# Mutations at the interface between a nanobody and a bacterial coiled-coil protein

The target is a bacterial coiled coil domain-containing protein, possibly a single domain of it.

Target sequence: MSEKEAYEKKLQAQLDEWNSEIDKLKAKADKAEADAQLEYYQQIDALREKQEKSNQKLDELKSASDDAWKDLKTGIDSALDSLGRSLESAKSRFK

The binding site is a helical surface rich in charged residues, and the binder is a 119-residue nanobody (VHH).

Starting sequence: QVQLVESGGGLVQPGGSLRLSCAASGSSISDWTLGWYRQAPGEQRESVASMYSGNVTYYADSVKGRFTISRDNAKNTVALQMNSLKPEDTAVYYCHAYDLSSSRYRSYWGQGTQVTVSS

Predicted starting complex, target first:
């Protein structure tokens, strides 16, 4: 397995794990009282935006050449870091 | 392939009304997060109204009481009723939808429809 493929698999696994956690937050929002639901859905919407950006970065990595993929690494790491921090913040705010 | 197509834009006088419609094809949007955004020249795109699961709605402060978002699952459409229009409502309006059921969360945008409010 190449260094690029190992990095790709690591990123995909992390995104899959966070996807499951966001699904759990969505389930909590669906069961929340009406006055809390809007805020919870807005937080999930913000997480979905970051998730979409992270998936786009992974797609860019998959299509990058073996010579160029490391140039993408900083942007990918930043996107995942932003999503991960936002997810932890959202989890602490959901009751 | 999912496509969103807006319609209903046009020129209207201040105080007038317009109804925007967004038709989706390629998938049902009944469980999706749906929204309307607008962008005036030289400005960033802003959220105007959103509809979440269970028909929970959001409206920007600038449009509350004047705009209403609605969904018609049978027609696979989302609409924005715009009343008491003001010149500052002039913008290109975009339909937006998130597919929450996909393992790859993906959003879709329409092409936009122009709304112009002028005397």
């Amino acid at each position: 397995m190449s260094e690029k493929e190992a990095y790709e698999k690591k990123l995909q696994a992390q995104l899959d794990e966070w996807n499951s956690e966001i699904d759990k937050l969505k389930a909590k929002a669906d069961k929340a009282e009406a006055d809390a639901q809007l805020e919870y859905y807005q937080q999930i919407d913000a997480l979905r935006e970051k998730q979409e950006k992270s998936n786009q970065k992974l797609d860019e990595l998959k299509s990058a050449s073996d010579d160029a993929w490391k140039d993408l690494k900083t942007g990918i790491d930043s996107a995942l870091d932003s999503l991960g921090r936002s997810l932890e913040s959202a989890k602490s705010r959901f009751k | 392939q999912v496509q969103l197509v807006e319609s209903g834009g046009g020129l209207v006088q201040p105080g007038g009304s317009l109804r925007l419609s967004c038709a989706a094809s390629g998938s049902s949007i009944s469980d999706w997060t749906l929204g309307w955004y607008r962008q005036a020249p030289g400005e960033q795109r802003e959220s105007v109204a959103s509809m979440y699961s269970g028909n929970v709605t959001y409206y920007a402060d600038s449009v509350k009481g004047r705009f209403t978002i609605s969904r018609d699952n049978a027609k696979n459409t989302v609409a924005l009723q715009m009343n008491s229009l003001k010149p500052e409502d002039t913008a290109v309006y975009y339909c937006h939808a998130y597919d929450l059921s996909s393992s790859r969360y993906r959003s879709y945008w329409g092409q936009g429809t122009q709304v112009t409010v002028s005397s």

Residues are numbered sequentially along each chain rather than by an antibody scheme. Initially, the binder's CDR2 loop covers target Leu38 and Tyr41, while CDR3 lies along a polar stretch that includes target Asp45, Arg48, Glu49 and Glu52. All structures and mutational effects described here come from computation, not experiment. Each mutant is compared with its parent, the best design at that point.

## 1. T57V/S103T

T57V/S103T is predicted to make no difference to binding, and the starting design remains the parent. In CDR2, Thr57 only grazes target Leu38, as does the similarly sized valine. In CDR3, Ser103 has a marginal contact with target Asn19, and threonine finds no lasting partner. Both positions appear peripheral in this parent.

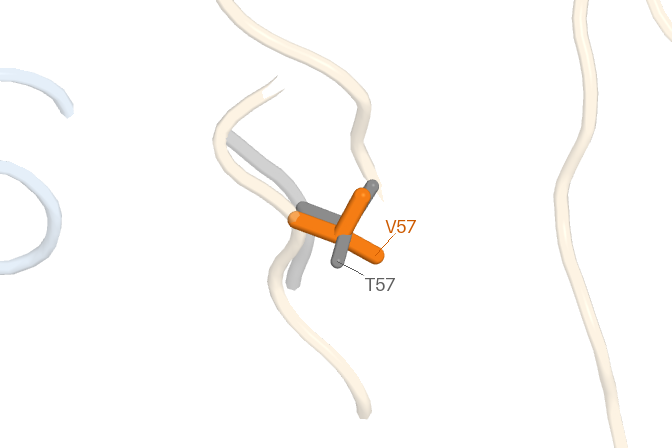
T57V is shown with the old side chain in gray and the new in orange; target residues, blue in other close-ups, are too distant to appear. Each close-up shows one of several predicted models, with close polar atoms joined by dashes; only those that persist from model to model count as bonds in the text.

## 2. Y52H/Y105T

In the Y52H/Y105T mutant, modelled binding is weaker than in the parent. Tyr52 in CDR2 rests against target Leu38, Tyr41 and Asp45, while Tyr105 in CDR3 hydrogen-bonds to target Asn19, Asp23 and Arg48. Both replacements are smaller and may fall short of these partners, but the mutant cannot be placed reliably, and neither mutation can be singled out.

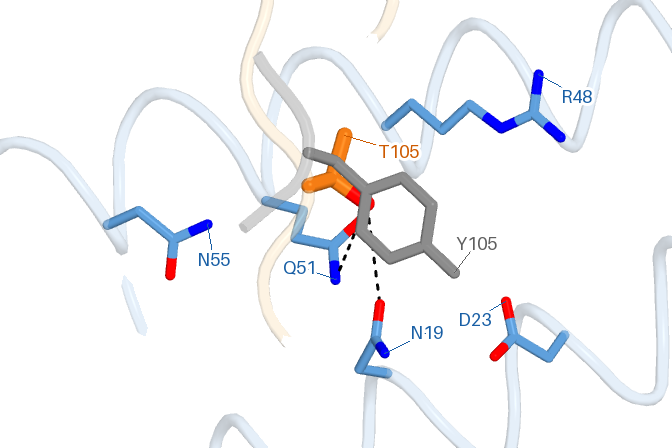
Y105T is shown with target Asn19, Asp23, Arg48, Gln51 and Asn55.

## 3. Y52K/Y58V

With Y52K/Y58V, the binder is expected to grip the target far worse. CDR2 loses two aromatic rings: Tyr52, which covers target Leu38 and Tyr41, and Tyr58, which skims target Leu38 and Gln42. No dependable binding geometry emerges, though a flexible, charged lysine is plausibly a poor cover for this hydrophobic patch.

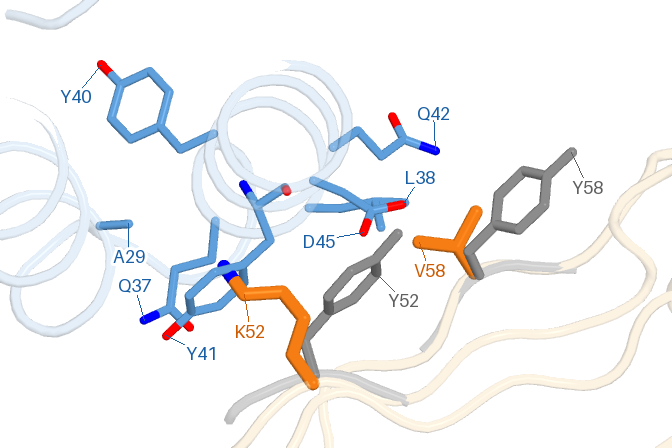
Y52K/Y58V is overlaid on the parent's pose beside target Leu38, Tyr41, Gln42 and Asp45.

## 4. Y52L/Y58R

The affinity of Y52L/Y58R is estimated to be far lower than that of the parent. Leucine keeps binder position 52 hydrophobic but lacks a flat ring, and arginine brings a charge to position 58. The complex is again uncertain. All three mutants lacking Tyr52 fare worse, suggesting that tyrosine suits target Leu38 and Tyr41, although each carries a second mutation.

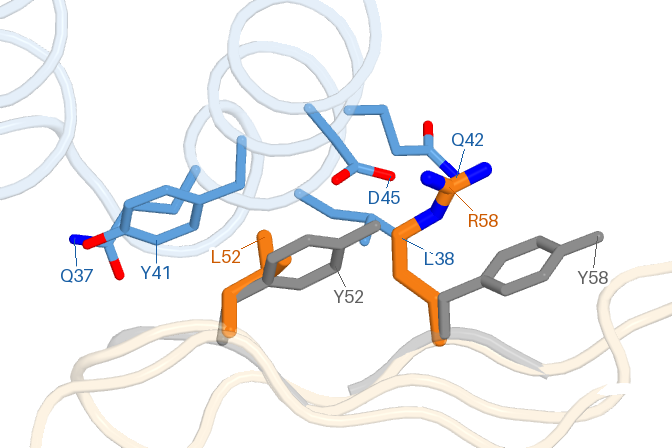
Y52L/Y58R is overlaid on the parent's pose beside target Leu38, Tyr41, Gln42 and Asp45.

## 5. S53N/Y98N

S53N/Y98N is computed to be a neutral change and is not kept. In CDR2, position 53 trades packing against target Tyr41 for a hydrogen bond to target Asp30. In CDR3, Tyr98 lies against target Asp45 and Arg48 and bonds to the Glu49 backbone, whereas Asn98 scarcely reaches Asp45. Binder Tyr52 and Tyr105 also shed contacts, losses that the new hydrogen bond may offset.

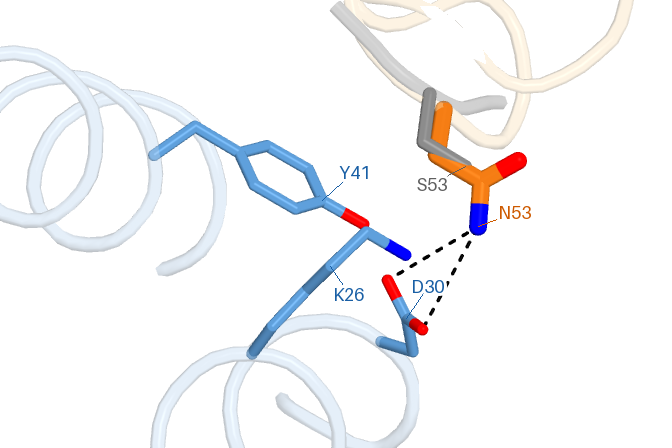
S53N is shown with target Lys26, Asp30 and Tyr41.

## 6. Y98I/S103P

Y98I/S103P is predicted to impair binding. Isoleucine puts a branched, nonpolar side chain where Tyr98 meets charged target Asp45 and Arg48. Proline replaces a serine with little target contact, but it restricts the backbone and could reshape CDR3. Without a trustworthy model of the complex, either explanation remains possible.

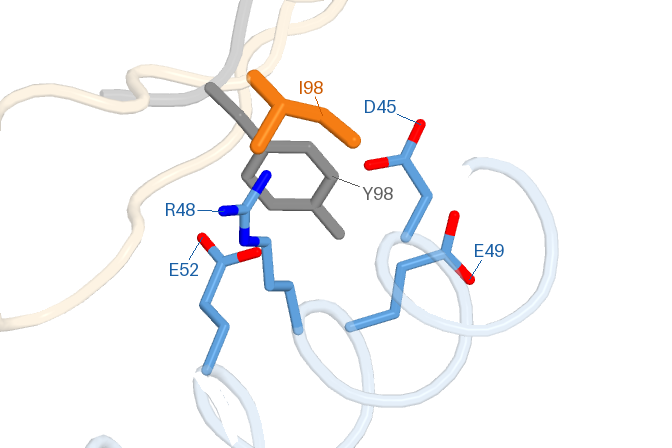
Y98I is shown with target Asp45, Arg48, Glu49 and Glu52.

## 7. Y105W/R106W

In the Y105W/R106W mutant, the computed association is weaker than in the parent. Trp105 lacks the hydroxyl that tyrosine offers to target Asn19, Asp23 and Arg48, and Trp106 removes a positive charge on the fringe of target Glu52. Two adjacent indoles may be too bulky for this part of CDR3, but their placement is unresolved.

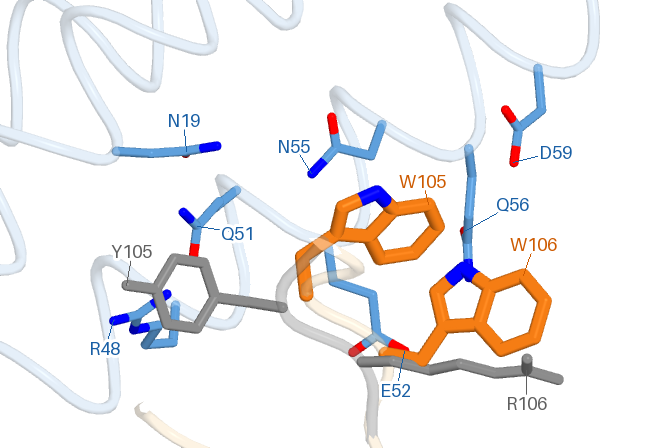
Y105W/R106W is shown with target Asn19, Arg48, Gln51 and Glu52.

## 8. Y98K/R104D

The estimated affinity of Y98K/R104D is close to that of the parent, which is retained. Lys98 replaces the tyrosine's packing with salt bridges to target Asp45 and Glu49. Further along CDR3, Asp104 gives up the arginine's contacts with target Asn55 and its salt bridge to target Asp59. A gain and a loss may cancel, or both may be small.

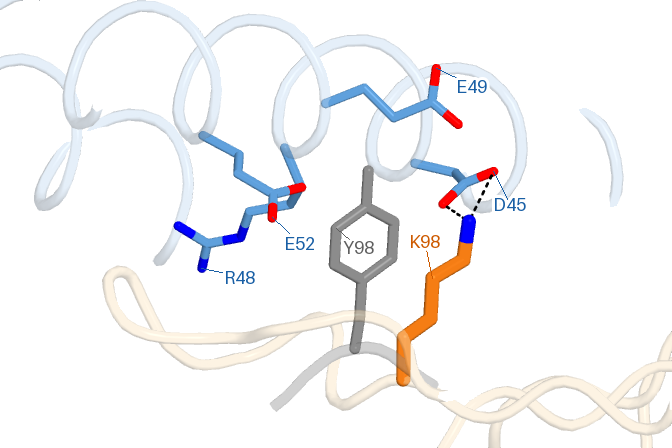
Y98K is shown with target Asp45, Arg48, Glu49 and Glu52.

## 9. R104D/S107P

With R104D/S107P, the binder is predicted to hold the target less well, and its orientation is uncertain. In the parent's CDR3, Ser107 hydrogen-bonds to target Glu52 through both backbone and side chain, whereas proline has neither an amide hydrogen nor a hydroxyl. Since R104D is tolerated in mutant 8, proline is the likelier cause, unless Lys98 masks a cost there.

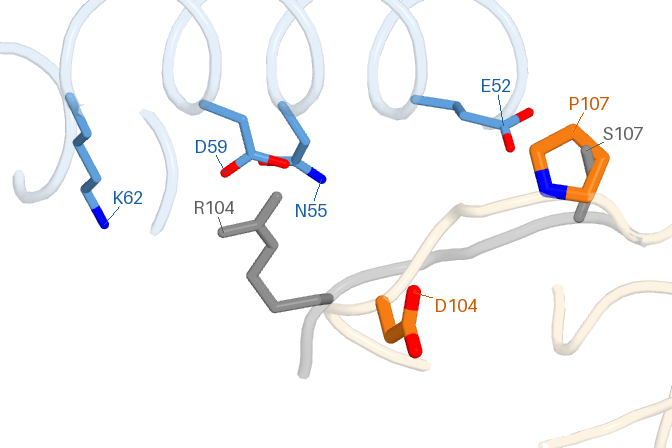
R104D/S107P is overlaid on the parent's pose beside target Glu52, Asn55, Asp59 and Lys62.

## 10. R104K/Y105V

R104K/Y105V is modelled as a neutral change and is not carried forward. Lys104 loses the arginine's links to target Asn55 and Asp59 while staying near the like charge of target Lys62. Val105 still packs against target Arg48 and Gln51 but makes none of the tyrosine's hydrogen bonds. These polar contacts therefore seem dispensable in this parent.

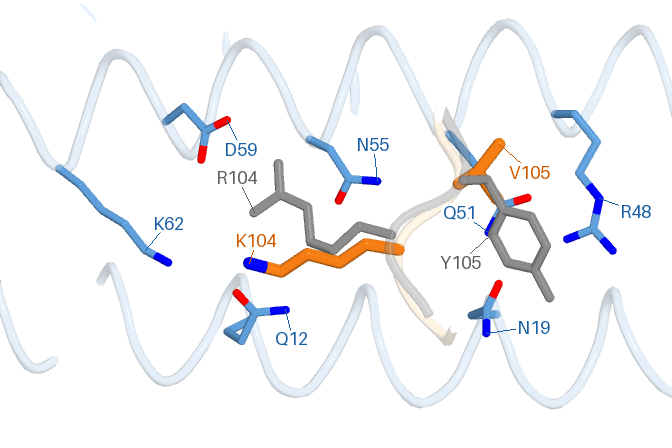
R104K/Y105V is shown with target Arg48, Gln51, Asn55, Asp59 and Lys62.

## 11. Y98F/S103A

Y98F/S103A is expected to leave binding essentially unchanged, so the parent stays. Phe98 loses the hydrogen bond to the target Glu49 backbone, but its ring lies against target Asp45, Arg48 and Glu49. The Ala103 backbone bonds to target Asn55, and binder Thr33 gains a bond to target Asp45. The two missing hydroxyls appear either unimportant or compensated.

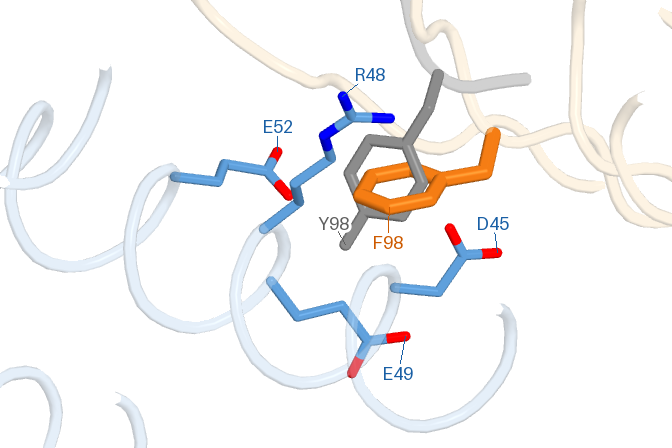
Y98F is shown with target Asp45, Arg48, Glu49 and Glu52.

## 12. S53K/Y98K

In the S53K/Y98K mutant, predicted binding is stronger than in the parent, and this design becomes the new parent. Lys53 exchanges the serine's contact with target Tyr41 for a salt bridge to target Asp30, despite the nearby positive charge of target Lys26. Lys98 pairs with target Asp45 in place of the tyrosine's packing.

Binder Leu100 also settles against target Ile44 and Asp45 and forms a backbone hydrogen bond to Arg48, while binder Tyr52 and Tyr105 lose some contacts. Matching two carboxylates with lysines plausibly explains the gain. Mutant 8 also carries Y98K, but alongside R104D, so the contributions of the two lysines cannot be separated.

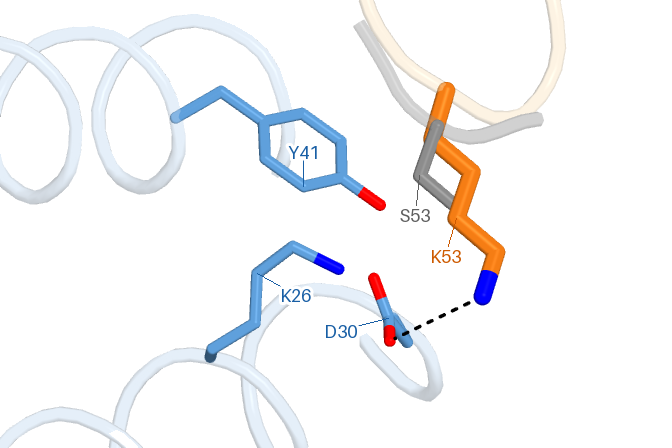
S53K is shown with target Lys26, Asp30 and Tyr41.

## 13. R106L/S107R

With R106L/S107R, the binder is computed to grip the target far better, and both mutations join S53K/Y98K in the new parent. Before this change, neither Arg106 nor Ser107 contacts the target consistently. Leu106 remains unengaged, but the long Arg107 side chain forms a salt bridge with target Glu52.

Other CDR3 contacts shift as well. Tyr105 gains a hydrogen bond to target Asp45, Lys98 packs against that same aspartate, and Ser103 meets target Gln51, while links to target Asn55 and Asp59 are lost. The benefit may come from both the new charge pair and a better-seated loop, and a role for Leu106 cannot be excluded.

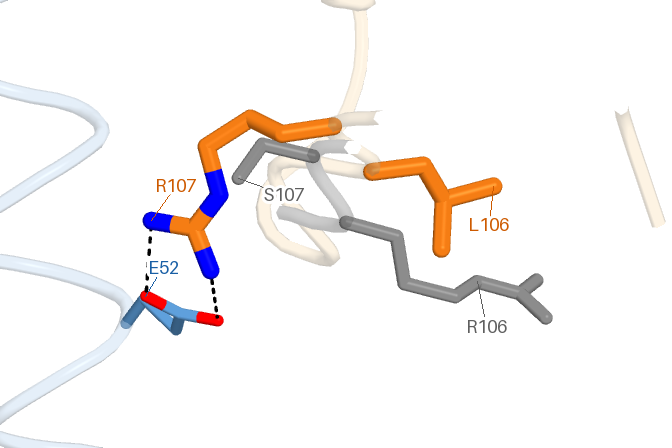
R106L/S107R is shown with target Glu52.

## 14. G54N/Y105F

The affinity of G54N/Y105F is estimated to be far lower than that of the parent. In CDR2, Asn54 only brushes target Asp30, Gln37 and Tyr41, where glycine has no stable contact. Phe105 keeps its ring against target Arg48, Glu49 and Glu52 but loses the hydrogen bond and packing with Asp45. Binder Ser101 and Ser103 also release target Arg48 and Gln51, respectively. The tyrosine hydroxyl may now help to position CDR3, although G54N could contribute to the loss.

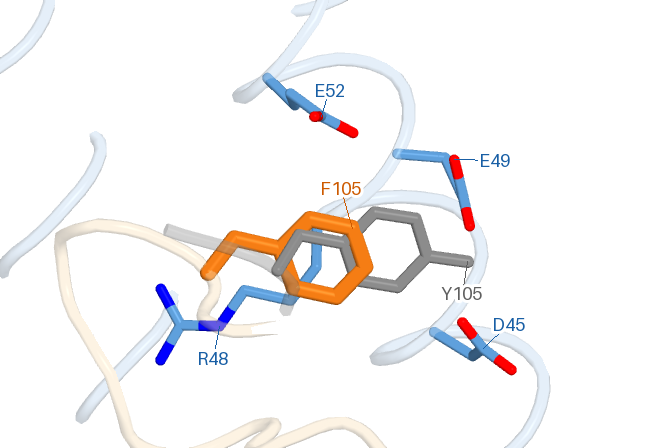
Y105F is shown with target Asp45, Arg48, Glu49 and Glu52.

## 15. N55G/Y105F

N55G/Y105F is predicted to give a far poorer binder. Binder position 55, in CDR2, has no persistent target contact as either asparagine or glycine. Phe105 again loses target Asp45, and the same Ser101 and Ser103 contacts disappear, pointing to Y105F. As in mutant 14, an added salt bridge from Arg107 to target Glu49 is not enough to compensate.

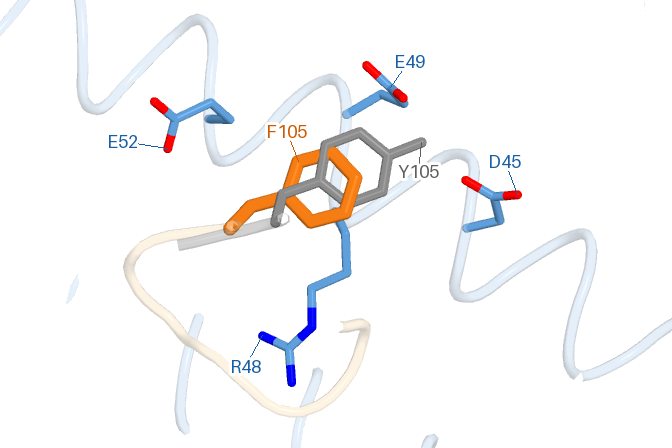
Y105F is shown among target Asp45, Arg48, Glu49 and Glu52.

## 16. S103H/Y105F

S103H/Y105F is expected to impair binding. His103 abandons the serine's contact with target Gln51 for target Asn19 and Asn55, and Phe105 retains only a glancing contact with target Glu52. Binder Arg104 regains target Asn55 and Asp59, while Arg107 loses its salt bridge. CDR3 seems to slip back toward its earlier arrangement.

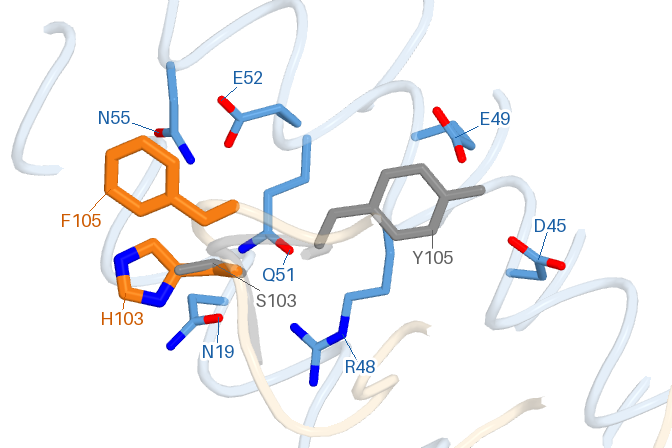
S103H/Y105F is shown with target Asn19, Asp45, Gln51, Glu52 and Asn55.

## 17. D31N/R107D

In the D31N/R107D mutant, modelled binding is far weaker than in the parent. Position 31, in CDR1, makes no sustained contact before or after. Asp107 loses the arginine's salt bridge to target Glu52 and carries a charge that this acidic surface should repel, making it the likelier cause. Binder Arg104 pairs with Glu52 instead without rescuing the design, so it may matter which loop position supplies the charge.

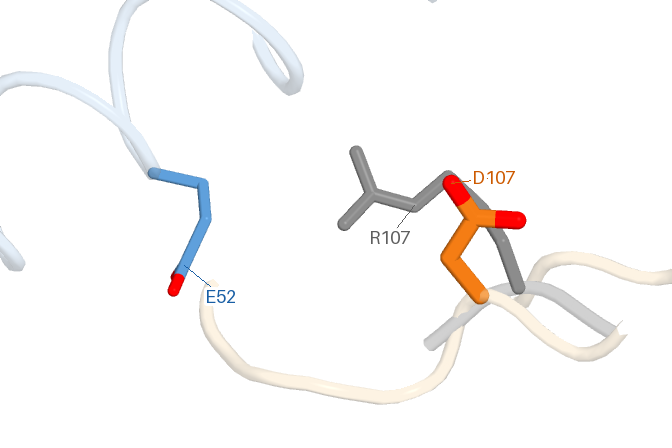
R107D is shown with target Glu52.

## 18. W32Y/Y105F

With W32Y/Y105F, the binder's predicted hold on the target is much worse. Neither aromatic residue at CDR1 position 32 steadily engages the target. Phe105 once more keeps most of its packing but loses target Asp45, and the Ser101 and Ser103 contacts go with it. Y105F is never tested alone, but losses alongside four different mutations strongly implicate the missing hydroxyl.

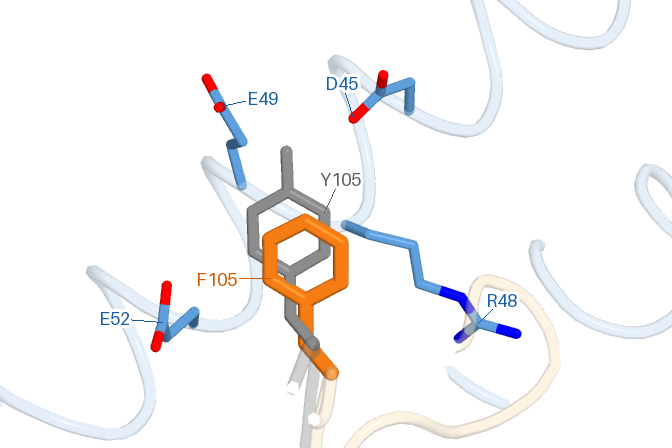
Y105F is shown beside target Asp45, Arg48, Glu49 and Glu52.

## 19. G54N/R104L

The affinity of G54N/R104L is estimated to be close to that of the parent, which is retained. Unlike glycine, Asn54 hydrogen-bonds to target Tyr41 and the Asp30 backbone, with no evident net benefit. Leu104, like the arginine it replaces, hardly reaches target Glu52. Tolerance of G54N here further suggests that Y105F causes the loss in mutant 14.

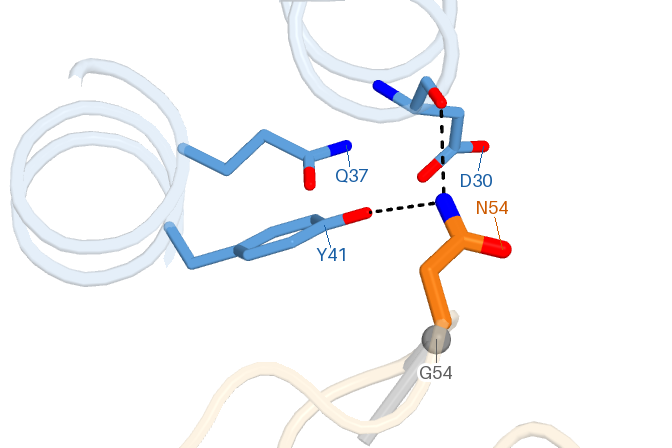
G54N is shown with target Asp30, Gln37 and Tyr41.

## Final design and interface preferences

The best design is mutant 13, which carries S53K/Y98K/R106L/S107R. Its interface is modelled with confidence, and it is predicted to bind far better than the starting nanobody.

Final sequence: QVQLVESGGGLVQPGGSLRLSCAASGSSISDWTLGWYRQAPGEQRESVASMYKGNVTYYADSVKGRFTISRDNAKNTVALQMNSLKPEDTAVYYCHAKDLSSSRYLRYWGQGTQVTVSS

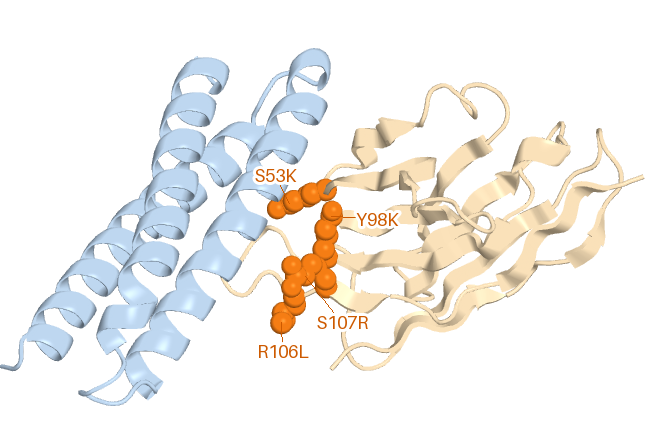
The final complex is shown with the target in pale blue, the binder in pale orange and the side chains that differ from the start as orange spheres.

The predictions favor long, positively charged side chains opposite the target's carboxylates: binder Lys53 at target Asp30, Lys98 at target Asp45 and Arg107 at target Glu52. They also favor keeping the hydrophobic contacts, with binder Tyr52 and Val56 over target Leu38 and Tyr41, Tyr58 against target Leu38, and Leu100 against target Ile44. Val56 and Leu100 are never varied, so their roles rest on contacts alone.

At binder position 105, the preference depends on context. Valine is tolerated in the starting design, but in the final one the predictions favor tyrosine, whose ring packs along the helix while its hydroxyl can reach target Asp45. Binder positions 54, 57 and 104 appear more permissive, and added hydrogen bonds do not reliably help.

The changes to avoid, all inferred from paired mutations, are replacing binder Tyr52, introducing proline or adjacent tryptophans at the CDR3 positions tested, placing a negative charge at position 107, and removing the Tyr105 hydroxyl once it engages target Asp45.